# Side-chain changes in a minibinder against a Bacillales post-transcriptional regulator

The target is a post-transcriptional regulator from Bacillales.

Target sequence: MEVERHPVDFYKHQVEPVLQSKMEEFVLMGYDRVTIQEVWDCLHKKKWKKKADKFLHEVVADILTLSVGEYMSYLTIEAFKGPDYFSQFENEK

Starting binder sequence: MVIILIFVVFDEIIKLLKENGDDEEGEELAKDFEKVFQRYIELMEFLEDILEGLDEKDKKELEEEVEKQAKIFLGHLEKVLKKYEKKKRRS

Computed backbone of the complex, before any changes:
């Protein structure tokens, strides 16, 4: 069960085709580890900072307008935070 | 219409990859592009549904944004097509 924190989160399932397409656009540009969740998180940081109601078509437009430059900026900021507690990996069950 | 050109370029890339597809890399890459193409078709169908429900002002605004983003995407696909056209010629 997902906990909703922003009014746009209600639409997440409905706009999955747009998110998938944006993710695949970034993959074609060389960002092969991008996930739908990372695109969604990027949108929250870049476009949805304050809680405000949005119509579905406005959420769609926000996803469409997310540029690779905005995504690169987001990745750069995340890289400077430098969490490396994922350095170990264990595959049991 | 830019969306039509995107479909043509997708199809051409997939054809070139399948023509070189006696190796495993070409066949795998062609399948990857087929998936992306199918997802793009699904996106266009979704966007048509959204546009049908909008008043004239909002419809125009969304259509303009879709066209702008499609032009960017087409540019990227054309670069990919050129790379595979050069590989096919081997000159």

All structures and binding effects described here come from computation, not measurement.

## Helix 2 and the adjoining loop

In step 1, the F46L/L54G variant is predicted to bind far less tightly than the starting design, which serves as the parent sequence. In the parent, binder F46 on helix 2 rests against target Q14, P17, V18 and V60, while binder L54 in the loop meets target H57. The variant cannot be placed reliably on the target, so its contacts are unknown, and the two changes are not separated.

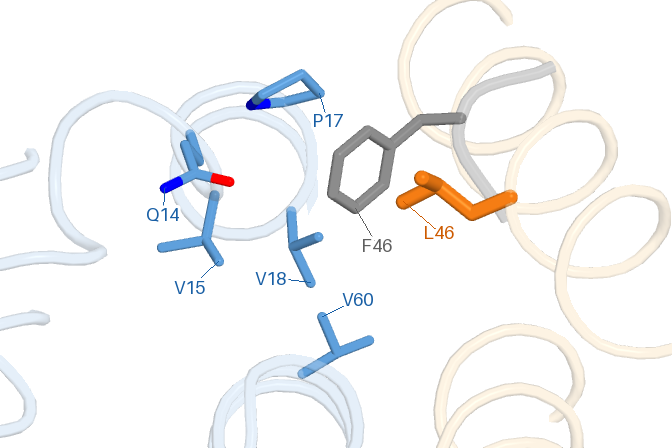
F46L, with the variant overlaid on the parent pose, showing the old side chain in gray, the new one in orange, and target Q14, V15, P17, V18 and V60 in blue. Throughout, dashed lines are the polar contacts of just the one model drawn; some don't hold up in repeat predictions, and the text doesn't count them.

For F46L/E65I, in step 2, the predicted outcome is a loss of affinity. Binder L46 retains only target P17, and I65 on helix 3 merely grazes target A61, L64 and T65, where the glutamate leaned on T65. Target L28 also exchanges binder F73 for V80. Leucine may be too small to cover the patch under the phenyl ring, although E65I could share in the loss.

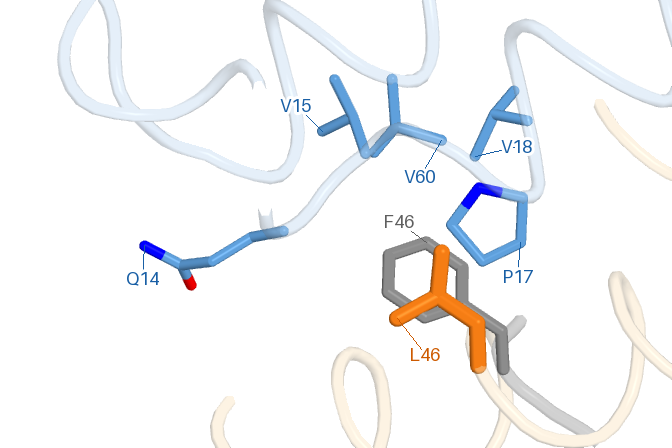
F46L beside target Q14, V15, P17, V18 and V60.

Step 3 places L54Q on the binder, and modelled binding falls sharply. The parent's contact between L54 and target H57 gives way to a complex with no dependable geometry. Since this change stands alone, it suggests that the loop needs a nonpolar side chain here, either to cover the histidine ring or to hold its own shape.

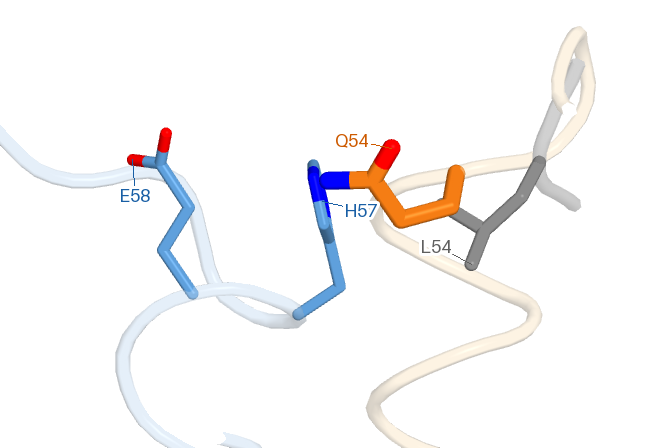
L54Q, overlaid on the parent pose, with target H57 and E58.

The computed verdict on V36Q, in step 4, is strongly detrimental. Binder V36 only brushes target E24, yet the glutamine variant has no well-defined binding mode. So light a contact does not explain a loss this large, though a flexible polar amide may be a poor substitute for nonpolar surface on this part of helix 2.

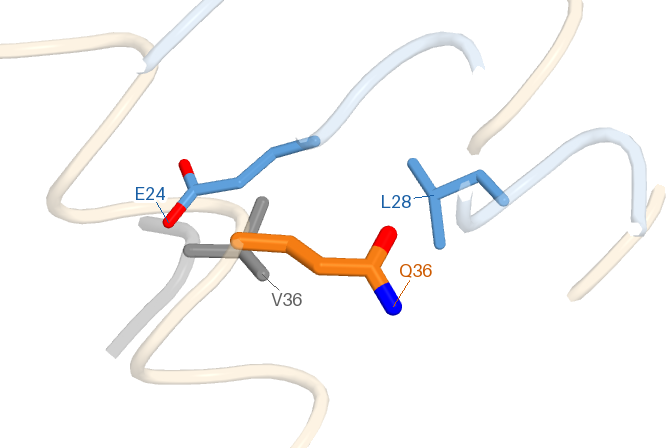
V36Q, overlaid on the parent pose, with target E24 and L28.

In step 5, the complex with F46M/L54Y is predicted to be much weaker than that with the parent sequence. A flexible chain replaces the binder's ring over target Q14, P17, V18 and V60, and a bulky ring replaces the leucine at target H57. No trustworthy pose results. This fits a preference for the original residues, without showing which change matters more.

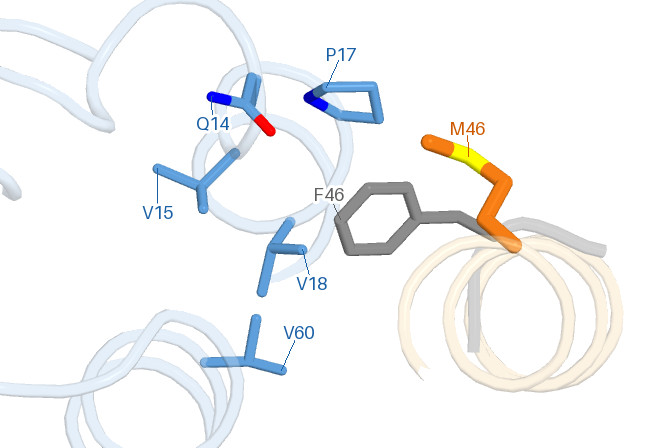
F46M with target Q14, V15, P17, V18 and V60.

For R39Q/Y40G, in step 6, the prediction is reduced affinity. Binder R39 lies against target Q20 and E24 and forms a salt bridge with E24. The neutral Q39 instead hydrogen-bonds to the backbone of target P17 and touches Q20 and S21, while G40 gives up the tyrosine's faint contact with target S21. New contacts from binder K35 to target E24, and from binder V36 and L77 to target L28, do not make up the difference. The missing charge pair and glycine's low helix propensity are both plausible causes.

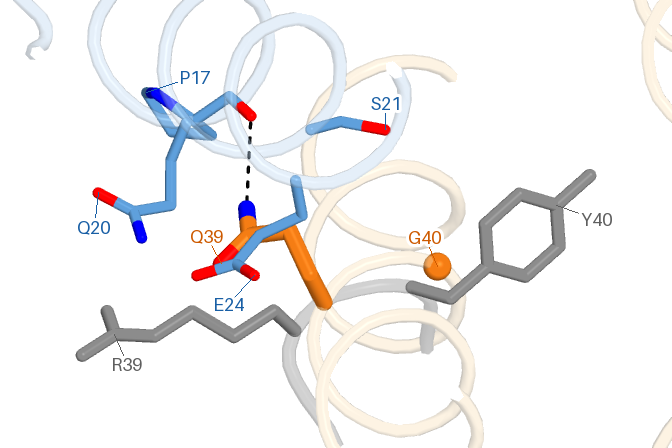
R39Q/Y40G with target P17, Q20, S21 and E24.

With Y40P on the binder in step 7, predicted binding drops steeply. Y40 has only a marginal contact with target S21, but the proline variant cannot be positioned with confidence. Proline lacks the backbone NH needed for helical hydrogen bonding, so distortion of helix 2 is a likelier cause than the loss of that contact.

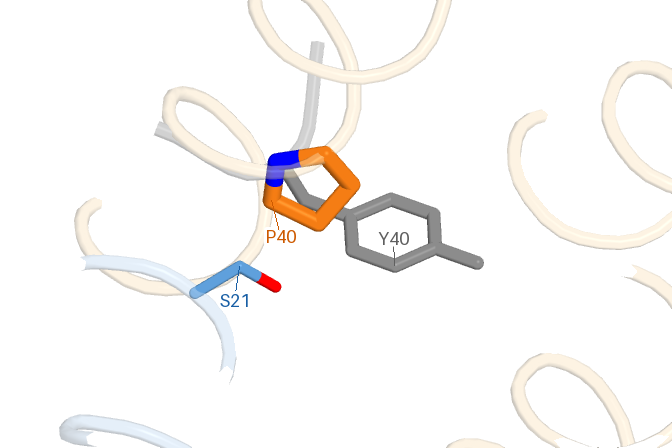
Y40P next to target S21.

## Helix 1

In step 8, L5E is computed to be beneficial. Neither leucine nor glutamate at this binder position makes a lasting contact with the target, so the contacts do not explain the gain. An indirect effect on the binder's fold or overall charge is possible. L5E is carried forward into the parent sequence.

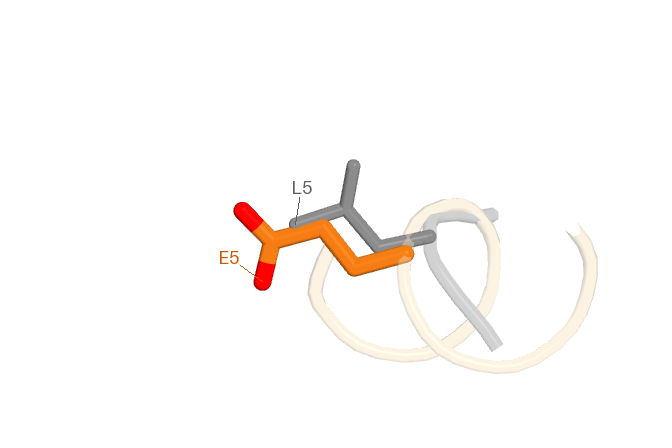
L5E on the binder, with no target residue near enough to be drawn.

## The face formed by helices 2 and 3

In step 9, the F73Y/H76W variant is expected to hold the target far less tightly than the parent sequence does. In the parent, binder F73 covers target E25 and L28, and H76 meets target E25 and M29. In the variant, Y73 sits against target S21 and hydrogen-bonds to S21 and E24, while W76 lies on target E24 and L28. Binder Q69 gains a hydrogen bond to target E25, but binder F33 and V36 lose target L28 and E24, respectively. The larger rings appear to disturb packing that the added hydrogen bonds cannot replace.

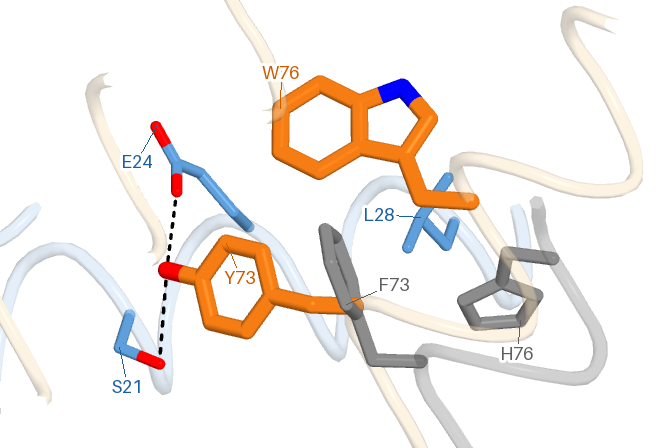
F73Y/H76W, with the parent binder overlaid on the new pose, beside target S21, E24 and L28.

For F46V, in step 10, the predicted outcome is a large loss of affinity. Binder V46 still reaches target P17, but not Q14, V18 or V60. Farther along, binder K35 gains target E24, binder V36 replaces F73 on target L28, and binder H76 trades packing for a hydrogen bond at target E25. This change isolates position 46 and suggests that a short, branched side chain cannot span the largely nonpolar patch that phenylalanine covers.

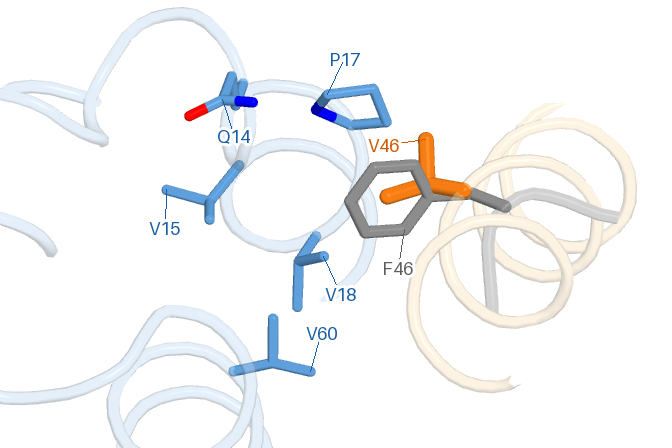
F46V facing target Q14, V15, P17, V18 and V60.

Step 11 puts V36Y/L43K on the binder, and modelled binding rises. Y36 keeps the valine's contact with target E24 and extends to L28. K43 lies against target V18 and S21 as the leucine did, presumably through its aliphatic stem, while binder H76 loses target E25. The ring's wider coverage may help, as may a positive charge near the target's glutamates, but neither change is tested alone. Both join L5E in the parent sequence.

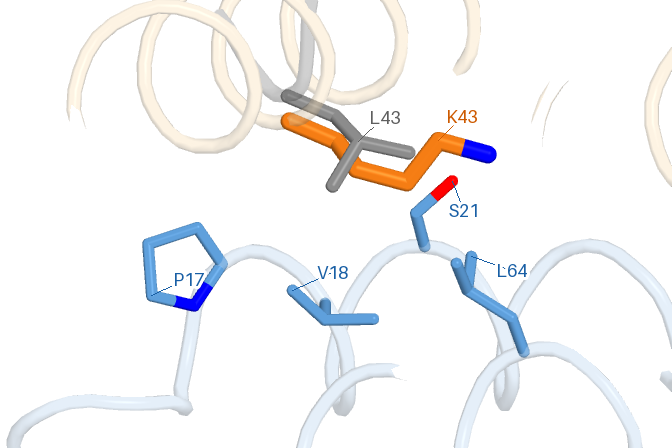
L43K among target P17, V18, S21 and L64.

The computed verdict on V80I, in step 12, is severely detrimental. Binder V80 on helix 3 just reaches target L28, and the isoleucine variant yields no reliable arrangement of the complex. The extra carbon might crowd its neighbours, but the contacts do not account for so large an effect.

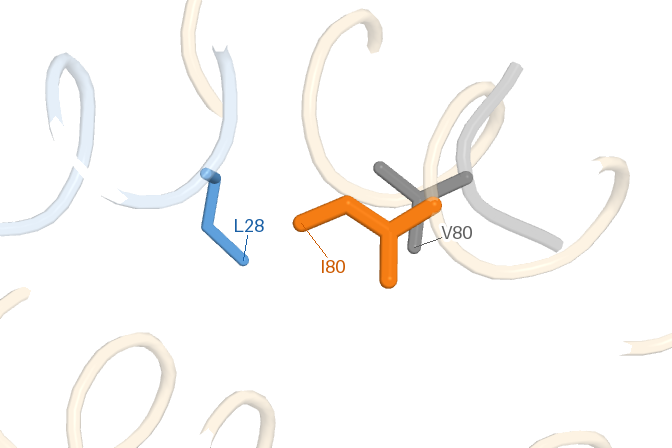
V80I, overlaid on the parent pose, with target L28.

In step 13, the complex with F33K is predicted to be much weaker than the parent complex. Binder F33 rests on target L28, whereas K33 has no persistent target contact. Binder F10 and D32 take up contact with L28, and K43 gains a hydrogen bond to target S21. However, target E24 loses both its packing with binder Y36 and its salt bridge with R39. A charged chain seems a poor partner for the target leucine, and the disturbance apparently spreads along helix 2.

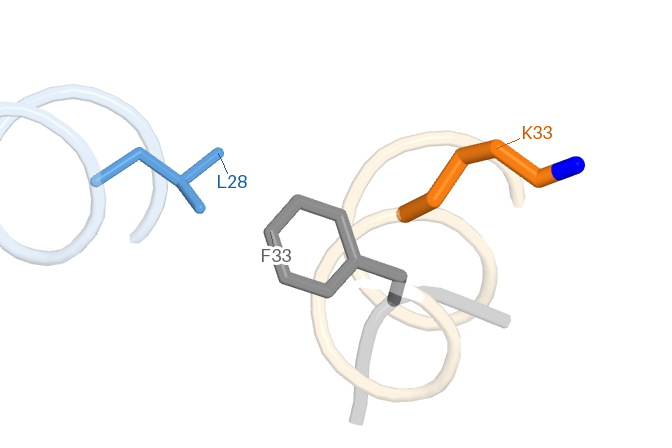
F33K near target L28.

## The interface margins and the region around target H57

For K79I, in step 14, the prediction is essentially no change in affinity. Neither side chain at this position on binder helix 3 engages the target consistently, which probably explains why removing the charge matters little. The parent sequence keeps K79.

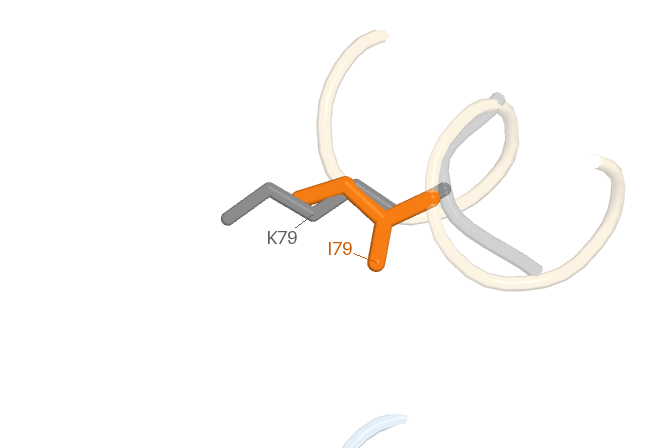
K79I on the binder, with no target residue close enough to show.

With I50L/L54S on the binder in step 15, computed binding is far below that of the parent sequence. In the parent, I50 covers target L56 and H57, and L54 also meets H57. The variant has no credible pose to compare. Serine thus joins glycine, glutamine and tyrosine as replacements for L54 that accompany an undefined complex, so I50L need not be responsible.

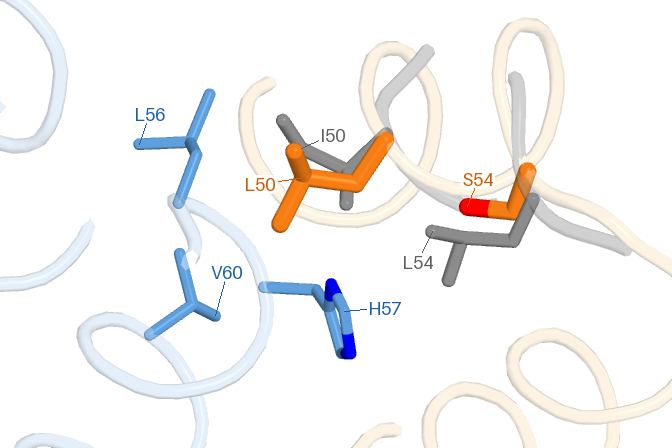
I50L/L54S, overlaid on the parent pose, with target L56, H57 and V60.

In step 16, K35R/E42K is computed to be inconsequential. Binder position 35 skims target E24, and position 42 skims target P17, both before and after the changes. These side chains seem too peripheral for even the charge reversal at 42 to matter much. Neither change is retained.

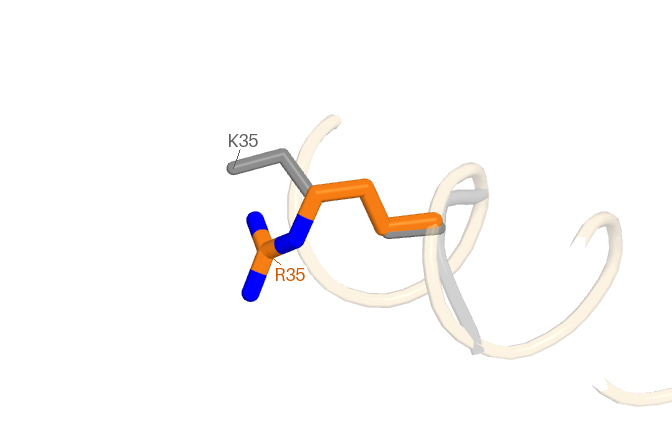
K35R on the binder, with no target residue within drawing range.

In step 17, the R39A/I50V variant is predicted to bind far less tightly than the parent sequence. Binder A39 loses the arginine's contacts with target Q20 and E24, including the salt bridge. The binder shifts on the target, and V50 meets target M72 instead of L56 and H57. Shortening both side chains may remove anchors that keep helix 2 in register, although their separate shares are unknown.

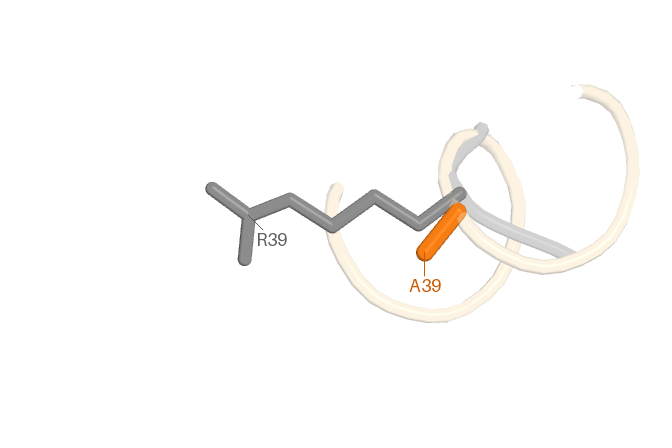
R39A, with the parent binder overlaid on the new pose and no target residue near enough to be drawn.

For L62F, in step 18, predicted affinity stays about the same. Binder L62 touches target A61, whereas F62 reaches target H57 and V60. Binder Q69 and L77 gain target T65 and L28, respectively, while binder F46 loses target V60 and binder D58 loses target H57. The gains and losses appear to cancel, and the change is not kept.

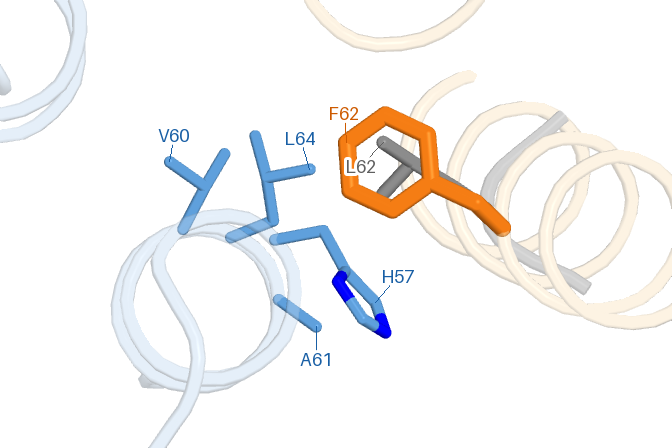
L62F with target H57, V60, A61 and L64.

## The interface as a whole

The best design is L5E/V36Y/L43K, which has a confidently modelled interface and is predicted to bind more tightly than the starting design.

Final binder sequence: MVIIEIFVVFDEIIKLLKENGDDEEGEELAKDFEKYFQRYIEKMEFLEDILEGLDEKDKKELEEEVEKQAKIFLGHLEKVLKKYEKKKRRS

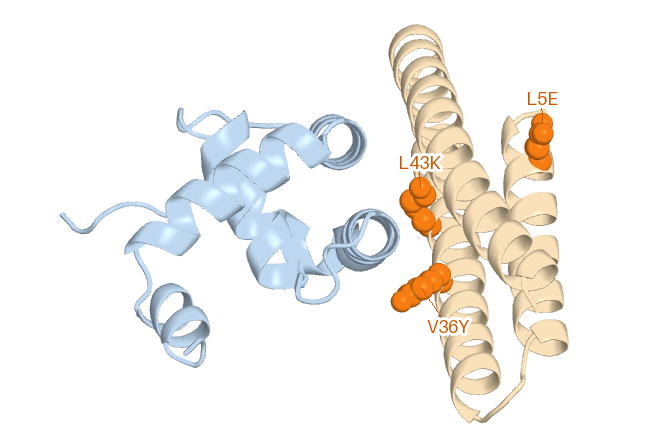
The whole final complex, with the target in pale blue, the binder in pale orange and the side chains changed by L5E/V36Y/L43K as orange spheres.

The predictions favor a binder that covers the target's nonpolar patches with closely fitted side chains from helices 2 and 3. Binder position 46 is best served by phenylalanine, which spans target Q14, V15, P17, V18 and V60. Beside it, aliphatic I50 covers target L56 and H57, and L54 also lies on H57. Aromatic F33, Y36 and F73 gather around target L28, and the long, positive R39 pairs with target E24. Lysine at binder position 43 fits over target V18 and S21, at least in combination with Y36.

Binder L47, D58, L62, E65, Q69 and H76 complete the interface, with position 62 accepting either leucine or phenylalanine. Away from the target, glutamate is favored over leucine at binder position 5, while positions 35, 42 and 79 tolerate the changes tried.

The predictions disfavor shrinking binder F46, replacing L54, and introducing lysine at 33, glutamine at 36, proline at 40 or isoleucine at 80. They also disfavor the paired changes that remove R39 or enlarge F73 and H76. In these models, new hydrogen bonds do not rescue a variant that gives up the established packing or the salt bridge.